Researcher: What catches my eye at this site is a phenylalanine in a target helix, with a charged lysine and glutamate close by. The target is the Transposase IS200-like domain-containing protein from unclassified Elusimicrobiota, possibly just one domain of it.
Target sequence: MPRPHRIFFEGAHYHITDRGNDKSGIFTDLEDRAQYLSLLEKTKRDFGLLIPAYALMTNHIHLYLVTPKANLAEAMFALNSGYSHSFNKKHGRTGHLFEGRYKYKLIQADKYSLALARYIHLNPVKAGLAAKPEDYPWSSAAQYLGNREGFADKNIVLELLGDNPVASVAKYLEFMSEPVPGKFWRPFDKNRNAVLGDREFRAAHSPHNT
The starting binder is a 70-residue minibinder.
Starting binder: DEDLEDEADLMEDERRMLERLLRDNAARAPGLSPEERERQRRQSRKIRKQLKSVDELLEDLDEEEEARRR

In silico complex, binder last:
């Protein structure tokens, strides 16, 4: 039997990034992004995931995932295999679509959840893809406003912000419109696996090897 | 080192936002019904719990950074 990895447990929260290979995009048209979101929603149902936030960038993907069933590895395999197969079949392509394995940042949720949701929704603004987070059609930001339907588990974040939907949305808009410090991006921008949290959390969940 | 400093910087920004969130929630009090007031109090407790957790992390990061400098 393989040993369980210390990063997989019931109720774990992750920032997941997947990046396309150097020479090819992972999305060439609107249908590709729609297909990825369709498979993401299917994966959410099949593996019982919660997905508080996501953003589909030009050549990489940001996901905020929660795994009530300790099944991140299985869920990510299904998602990436399904999308790679669909993309390659549609585009007459063979070979690896993604640049290796996804990257994870396991976060201590009671400390980082708001910051991660902000990070993900502000990514398209930082990249110059939209003026406001809610204007980017390929992220979950507009779902938080209640003016777009979707599958994002927005209440994990919004319920901290207010005790009713109007108050929550107002506070979300306030926080998302504020300038962020330059160092805001650094913990999540690092292109490597990590465990973010206090010493006890990191000791309990960090892998033993590099 | 830089990783600890980067995490601390992020969490200081989070603390500032949570502190403002708590103040703004408290400022809503005038004119609330008893049910609305109970929801408002429950919300303040939720925010304070998260703020305490962020404060504890910041203390832990500071202690770890100090220990590494020794």
């Amino acid at each position: 039997m393989p040993r369980p990895h210390r990063i997989f447990f019931e109720g774990a929260h992750y920032h997941i990034t997947d990046r396309g290979n150097d020479k090819s995009g992972i999305f060439t048209d609107l249908e590709d992004r729609a297909q990825y979101l369709s498979l993401l929603e299917k994966t959410k149902r099949d593996f019982g995931l919660l997905i508080p936030a996501y953003a589909l960038m030009t050549n990489h993907i940001h996901l905020y995932l929660v795994t009530p069933k300790a099944n991140l590895a299985e869920a990510m395999f299904a998602l990436n295999s399904g999308y790679s197969h669909s993309f390659n079949k549609k585009h007459g392509r063979t070979g690896h679509l993604f640049e290796g394995r996804y990257k994870y940042k396991l976060i201590q949720a009671d400390k980082y959840s708001l910051a991660l949701a902000r990070y993900i929704h502000l990514n398209p603004v930082k990249a110059g893809l939209a003026a406001k987070p809610e204007d980017y059609p390929w992220s979950s930001a507009a779902q938080y406003l209640g003016n777009r339907e979707g599958f994002a588990d927005k209440n994990i974040v919004l319920e901290l912000l207010g005790d009713n939907p109007v108050a929550s949305v107002a506070k979300y808009l306030e926080f998302m419109s504020e300038p962020v410090p330059g160092k805001f991006w650094r913990p999540f921008d690092k292109n490597r696996n990590a465990v973010l949290g206090d010493r006890e959390f990191r000791a309990a969940h960090s892998p033993h090897n590099t | 080192d830089e990783d600890l400093e980067d995490e601390a910087d992020l969490m200081e920004d989070e603390r500032r936002m949570l502190e403002r969130l708590l103040r703004d929630n408290a400022a809503r009090a005038p004119g609330l019904s008893p049910e609305e007031r109970e929801r408002q109090r429950r919300q303040s407790r939720k925010i304070r719990k998260q703020l305490k957790s962020v404060d504890e992390l910041l203390e832990d990061l500071d202690e770890e950074e100090e220990a590494r400098r020794r």
How does the binder meet that ring?

Modeller: The ring is the target's Phe175, with Lys171 and Glu174 beside it. Binder helix 1 runs past it, placing Met17, Arg20 and Leu21 against it. Further along, binder Leu10 sits among target Tyr112, Ala115, Phe184, Pro187 and Phe188. Binder helix 2 covers the stretch from Glu159 to Asp163, plus Asp110 and Lys111. Structures and outcomes alike are computed here; none has been measured.

Researcher: Start in helix 2 with R39H. In the baseline, binder Arg39 rests against target Asp163. Does the swap raise, lower, or preserve predicted binding?

Modeller: Preserves it, by prediction, so the baseline stays as it is. His39 has only slight contact with target Asp163 and Asn164. Arg39's contact was probably minor to begin with.

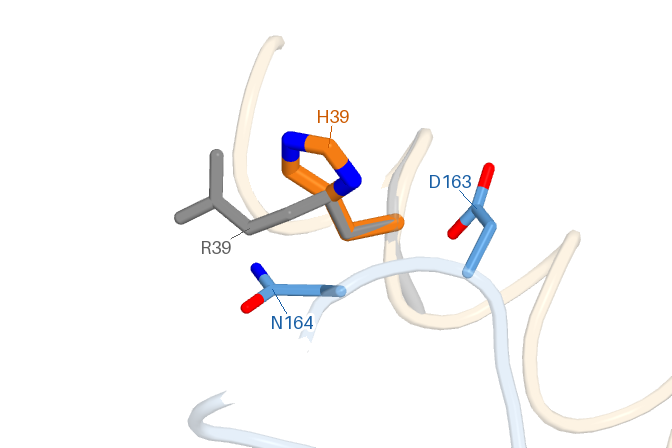
R39H, with the old binder laid onto the new pose: old side chain gray, new one orange, target Asp163 and Asn164 blue. In every panel, a dashed line is a polar contact in that particular model; some don't hold up in repeat predictions, and the text doesn't count them.

Researcher: Consider Q43M, also in helix 2. Binder Gln43 hydrogen-bonds to the target backbone at Glu159 and Leu160 and lies against Gly162 and Asp163. Does the swap raise, lower, or preserve predicted binding?

Modeller: Lowers it, by a large predicted margin, and the baseline is kept. Met43 still touches target Leu161, Gly162 and Asp163, but both hydrogen bonds are gone. The likely reason is polarity: methionine's side chain can't replace the bonds glutamine makes to the backbone.

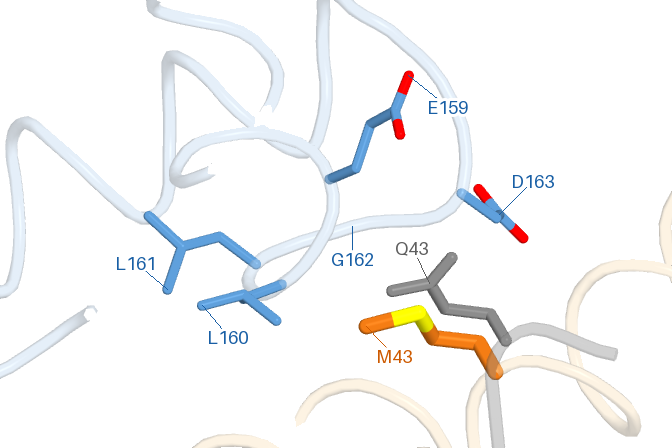
Q43M beside target residues Glu159, Leu160, Leu161, Gly162 and Asp163.

Researcher: Towards the end of helix 2, binder Glu63 forms a salt bridge with target Arg199. True or false: E63D would cost the binder some of its predicted binding?

Modeller: False; predicted binding is retained, and the baseline doesn't change. Asp63 keeps the negative charge on a shorter side chain, and only a faint contact with Arg199 remains. That salt bridge seems to add little, perhaps because binder Asp60 and Glu64 also engage Arg199.

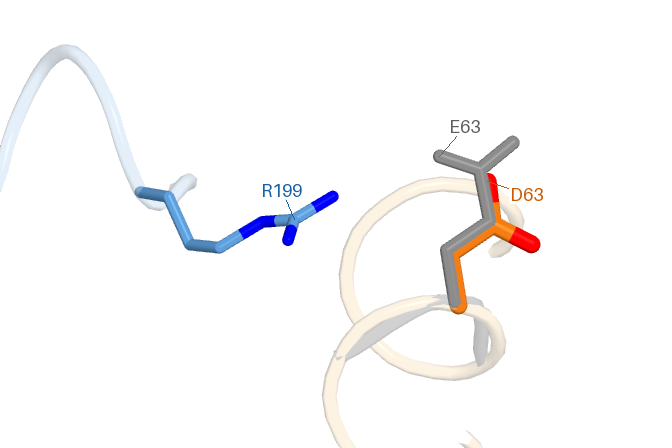
E63D beside target residue Arg199.

Researcher: Next is S53Y, in the middle of helix 2. Binder Ser53 hydrogen-bonds to target Asp110 and Lys111 and touches Lys111. Would the variant hurt the binder's predicted grip on the target?

Modeller: Yes, it would weaken it greatly in the model, so the baseline stands. Tyr53 lies against both Asp110 and Lys111, but the hydrogen bonds are lost. The likelier problem is size: a large ring where a very small side chain had been.

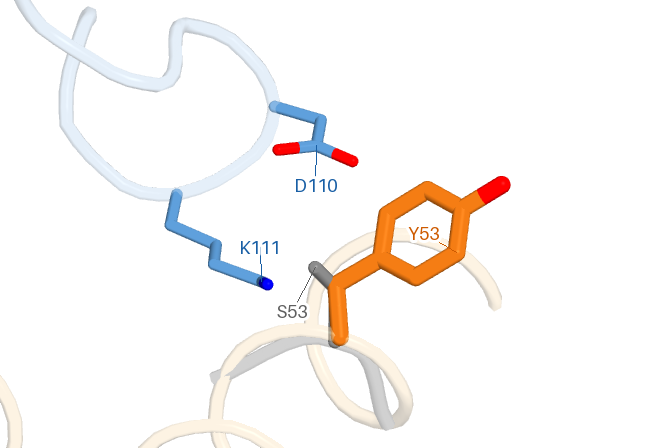
S53Y beside target residues Asp110 and Lys111.

Researcher: Back to the phenylalanine, with M17Y. Binder Met17, in helix 1, touches target Leu114, Arg118 and Phe175. Does the swap leave predicted binding unchanged?

Modeller: No, predicted binding goes up, by a plain margin, and M17Y joins the baseline. Tyr17 keeps Phe175, picks up Leu161, and gives up Leu114 and Arg118. Binder Arg20 also loses its salt bridge with target Glu174, so the gain isn't a matter of more contacts everywhere. An aromatic side chain probably suits the surface around Phe175.

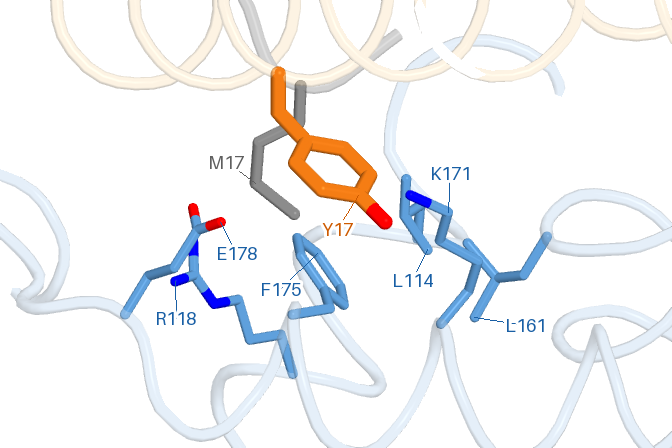
M17Y beside target residues Leu114, Arg118, Leu161, Lys171, Phe175 and Glu178.

Researcher: With Tyr17 in place, take D6N near the start of helix 1. Binder Asp6 touches target Arg186 and Pro187 and forms salt bridges with Arg186 and Lys190. Does it raise, lower, or preserve predicted binding?

Modeller: Preserves it in the model, and the baseline is unchanged. Asn6 still lies against Arg186 and Pro187, without the salt bridges. The retained packing may matter more here than the charge.

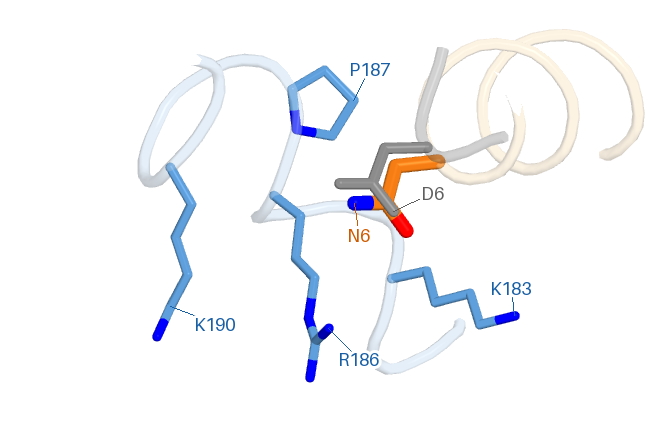
D6N beside target residues Lys183, Arg186, Pro187 and Lys190.

Researcher: Consider L21F, one turn along helix 1 from Tyr17. Binder Leu21 packs against target Leu161 and Lys171. Does the swap raise, lower, or preserve predicted binding?

Modeller: Lowers it, heavily, by prediction; the baseline keeps Leu21. The model can't place this variant on the target with confidence, so there are no new contacts to interpret. Phenylalanine is bulkier than leucine, and a poor fit is a reasonable but unproven reading.

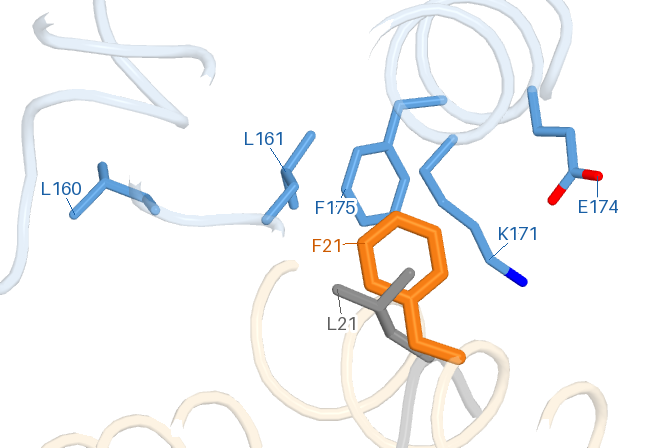
L21F beside target residues Leu160, Leu161, Lys171, Glu174 and Phe175.

Researcher: Return to position 53, this time with S53A. Binder Ser53 now hydrogen-bonds to target Asp110, its backbone included, and to Lys111. True or false: the swap would cost the binder some of its predicted binding?

Modeller: False; predicted binding is retained, with no change to the baseline. Ala53 makes no hydrogen bonds and simply rests against Lys111. Those serine bonds therefore look dispensable, which supports size as the trouble with tyrosine here.

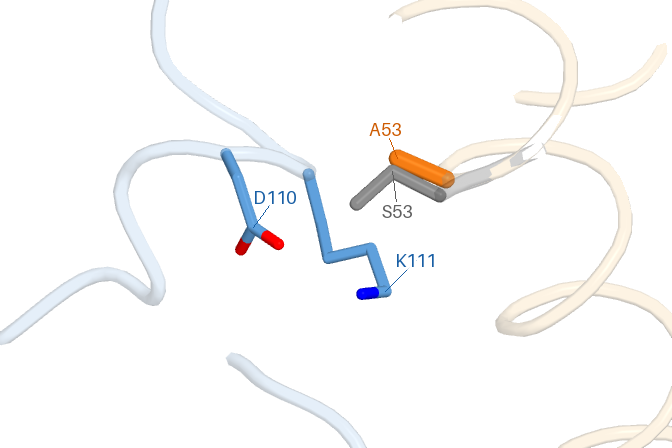
S53A beside target residues Asp110 and Lys111.

Researcher: Now L10R, in helix 1. Binder Leu10 nestles among target Tyr112, Ala115, Phe184, Pro187 and Phe188. Would the variant hurt the binder's predicted grip on the target?

Modeller: Yes, it would weaken it severely in the model, and Leu10 stays in the baseline. The predicted complex is too uncertain to read contacts from. A likely cause is putting a charged side chain into a largely greasy patch.

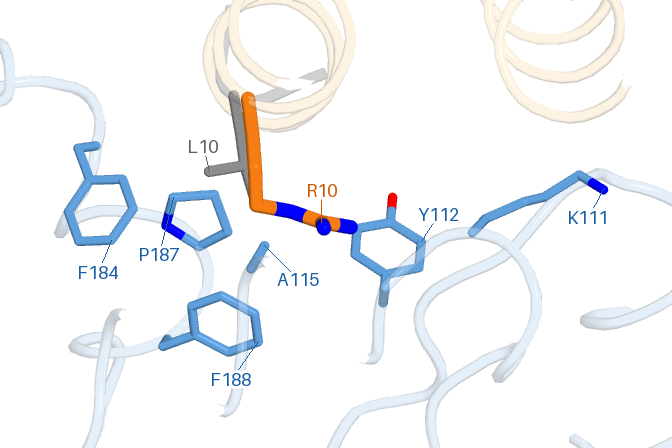
L10R laid onto the earlier design's pose, beside target residues Lys111, Tyr112, Ala115, Phe184, Pro187 and Phe188.

Researcher: One more at position 53: S53W. The baseline still has binder Ser53 hydrogen-bonded to target Asp110 and Lys111. Does the swap leave predicted binding unchanged?

Modeller: No, predicted binding goes down, by a large margin, so Ser53 remains. Trp53 lies against Asp110 and Lys111, and binder Lys46 even gains a salt bridge with target Glu159. Meanwhile binder Gln50 loses its contact with target Leu160. As with tyrosine, bulk is the probable fault.

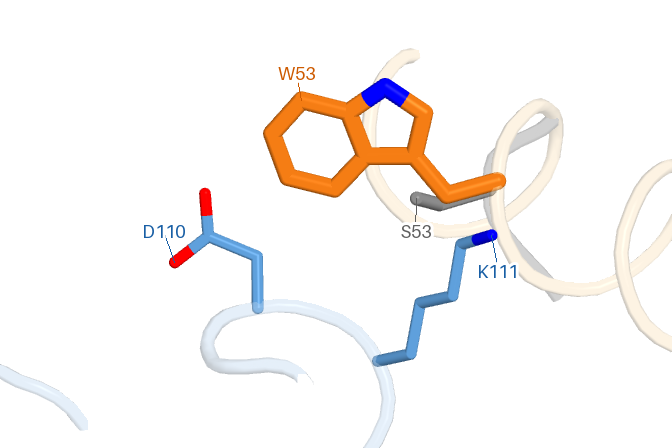
S53W beside target residues Asp110 and Lys111.

Researcher: What about a positive charge near the phenylalanine, with Y17K? Binder Tyr17 packs against target Leu161 and Phe175. Does it raise, lower, or preserve predicted binding?

Modeller: Lowers it, plainly, by prediction, and the baseline keeps Tyr17. Lys17 still touches Phe175 and gains a salt bridge with target Glu178, but it also sits close to target Arg118. Repulsion between those like charges, along with the lost ring, may explain the drop.

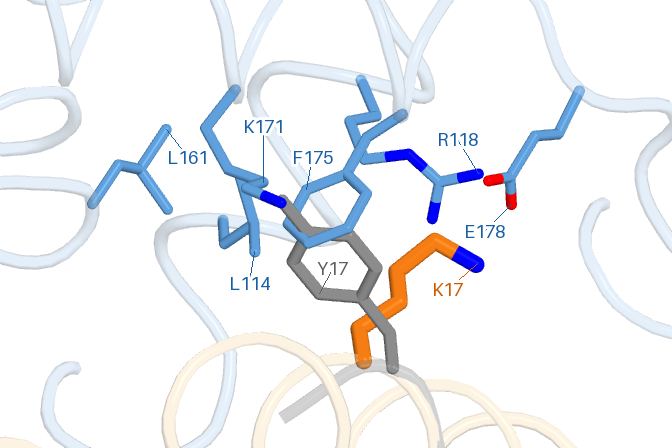
Y17K beside target residues Leu114, Arg118, Leu161, Lys171, Phe175 and Glu178.

Researcher: Consider Y17W at the same place, replacing the same tyrosine contacts with target Leu161 and Phe175. Does it raise, lower, or preserve predicted binding?

Modeller: Preserves it, by prediction; with no gain, the baseline still carries Tyr17. Trp17 keeps both contacts and adds target Glu178. The two aromatic side chains appear interchangeable here, so a ring seems to be what suits this spot.

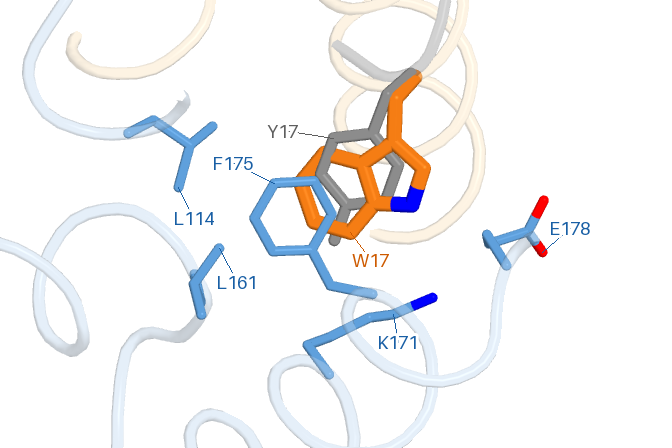
Y17W beside target residues Leu114, Leu161, Lys171, Phe175 and Glu178.

Researcher: In helix 2, binder Gln50 hydrogen-bonds to the target backbone at Asp110 and packs against Leu160. True or false: Q50H would cost the binder some of its predicted binding?

Modeller: False; it gains predicted binding, plainly, and Q50H joins M17Y in the baseline. His50 keeps Leu160 but loses the bond to Asp110. Elsewhere, binder Tyr17 gains a hydrogen bond to target Glu174 and binder Lys46 a salt bridge with Glu159, while binder Ser53 loses its bond to Lys111. Histidine's own contacts don't explain the gain; the shifts around it might.

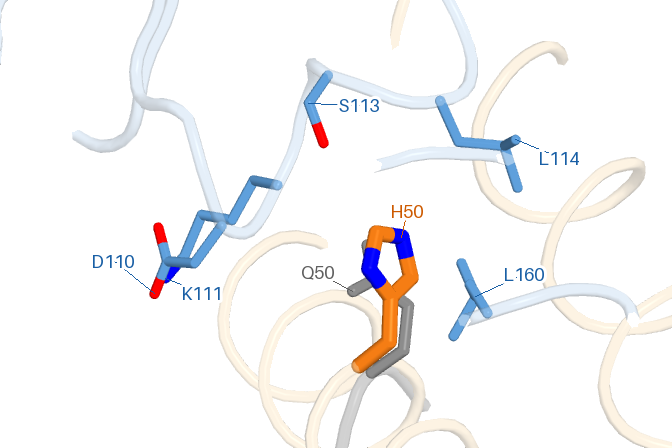
Q50H beside target residues Asp110, Lys111, Ser113, Leu114 and Leu160.

Researcher: Try D6N again on this new baseline, where binder Asp6 touches target Lys183, Arg186 and Pro187 and forms a salt bridge with Arg186. Would the variant hurt the binder's predicted grip on the target?

Modeller: No, predicted binding should hold steady, and Asp6 stays in the baseline. Asn6 keeps all three neighbours and loses only the salt bridge. Again, the charge looks dispensable.

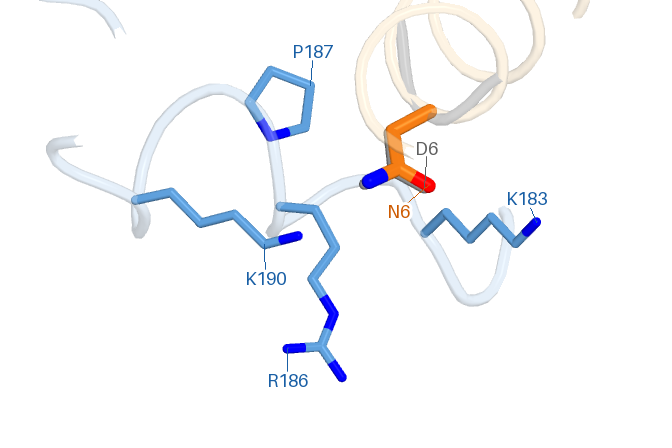
D6N on the newer baseline, beside target residues Lys183, Arg186, Pro187 and Lys190.

Researcher: L21F also gets a second look on this baseline. Binder Leu21 still packs against target Leu161 and Lys171. Does the swap leave predicted binding unchanged?

Modeller: No, predicted binding goes down, this time by a plain rather than a large margin, and the baseline holds. Phe21 now has a clear position against target Lys171, Glu174 and Phe175, but it loses Leu161. Binder Tyr17 also loses its hydrogen bonds to Lys171's backbone and to Glu174. The larger side chain probably disturbs its neighbour.

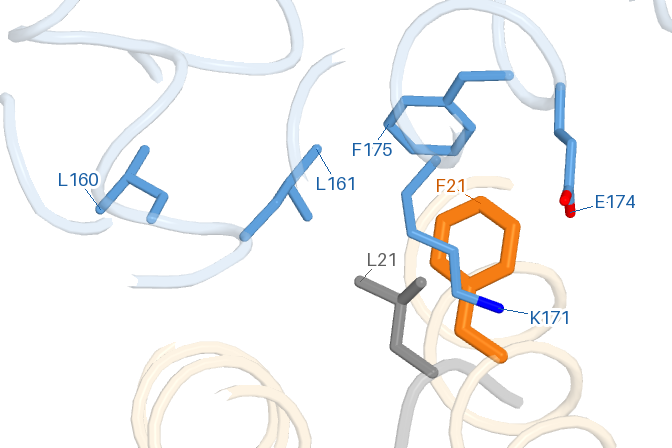
L21F on the newer baseline, beside target residues Leu160, Leu161, Lys171, Glu174 and Phe175.

Researcher: Next, E14M in helix 1. Binder Glu14 touches target Leu114 and hydrogen-bonds to the backbone of Ala115. Does it raise, lower, or preserve predicted binding?

Modeller: Preserves it in the model, leaving the baseline alone. Met14 packs against Leu114, Ala115 and Phe175, but its bond to the backbone is gone, as is binder Tyr17's bond to target Glu174. Greasy contact may be making up for lost polar contact.

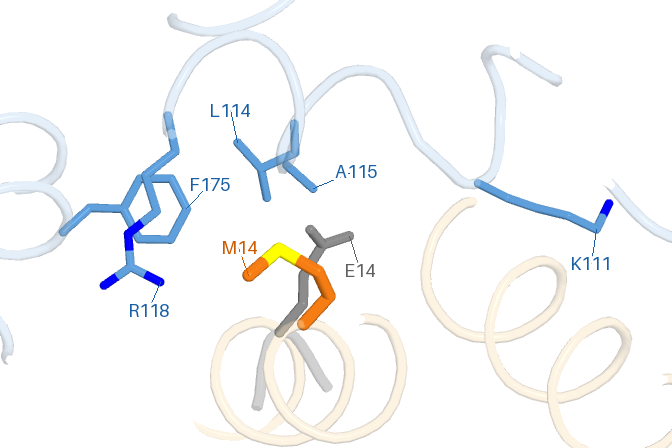
E14M beside target residues Lys111, Leu114, Ala115, Arg118 and Phe175.

Researcher: Consider Y17I. Binder Tyr17 now hydrogen-bonds to target Glu174 and to the backbone of Lys171, and packs against Glu174 and Phe175. Does the swap raise, lower, or preserve predicted binding?

Modeller: Lowers it, by a large predicted margin, so Tyr17 stays. Ile17 touches target Arg118 and Phe175 but makes neither hydrogen bond. Greasy contact with Phe175 is evidently not enough in the model; the missing ring is the likely reason.

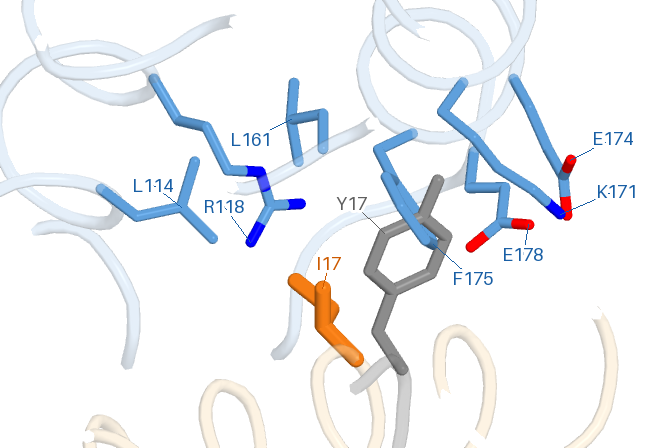
Y17I beside target residues Leu114, Arg118, Leu161, Lys171, Glu174, Phe175 and Glu178.

Researcher: Finally, D3T, near the start of helix 1. Binder Asp3 forms salt bridges with target Lys190 and Arg192. True or false: the swap would cost the binder some of its predicted binding?

Modeller: False; predicted binding is retained, and the baseline is unchanged. Thr3 loses both salt bridges and only grazes target Asn191. The charge pairing at this end seems to contribute little.

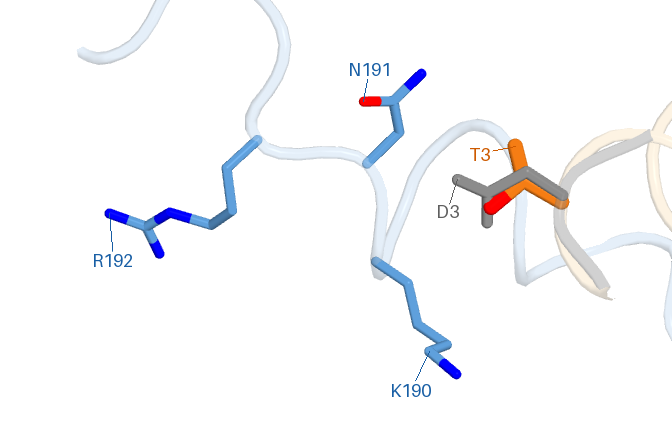
D3T beside target residues Lys190, Asn191 and Arg192.

Researcher: Which design comes out on top?

Modeller: The baseline carrying M17Y + Q50H, which is predicted to bind plainly better than the start.
Final binder: DEDLEDEADLMEDERRYLERLLRDNAARAPGLSPEERERQRRQSRKIRKHLKSVDELLEDLDEEEEARRR

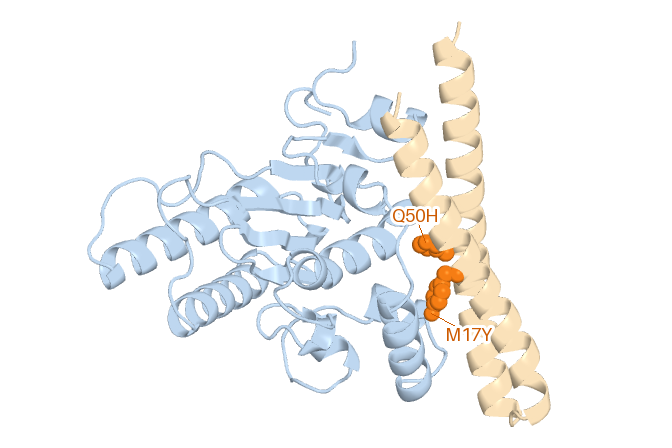
The whole final complex, target pale blue and binder pale orange, with the side chains that differ from the start as orange spheres.

Researcher: So what does this target want from a binder?

Modeller: The predictions favor an aromatic side chain at binder position 17, beside target Phe175. Tyrosine and tryptophan rank alike there, while methionine, lysine and isoleucine all fall behind tyrosine. Position 21 favors leucine over the bulkier phenylalanine, and position 10 a greasy side chain, not arginine, among target Phe184, Pro187 and Phe188.

In helix 2, position 43 favors glutamine, which can hydrogen-bond to the target's backbone near Leu160. Position 53 needs something small: serine and alanine do equally well, tyrosine and tryptophan badly. Histidine is favored over glutamine at position 50, though the reason is unclear.

Researcher: And the charged rim?

Modeller: It looks more forgiving. Positions 3, 6 and 63 tolerate losing or weakening a salt bridge, and 14 and 39 also accept change. Each was tested alone, so that doesn't license removing every acid facing the target's lysines and arginines. Avoid bulk at 53, a positive charge at 10 or 17, and trading away Gln43's hydrogen bonds for grease.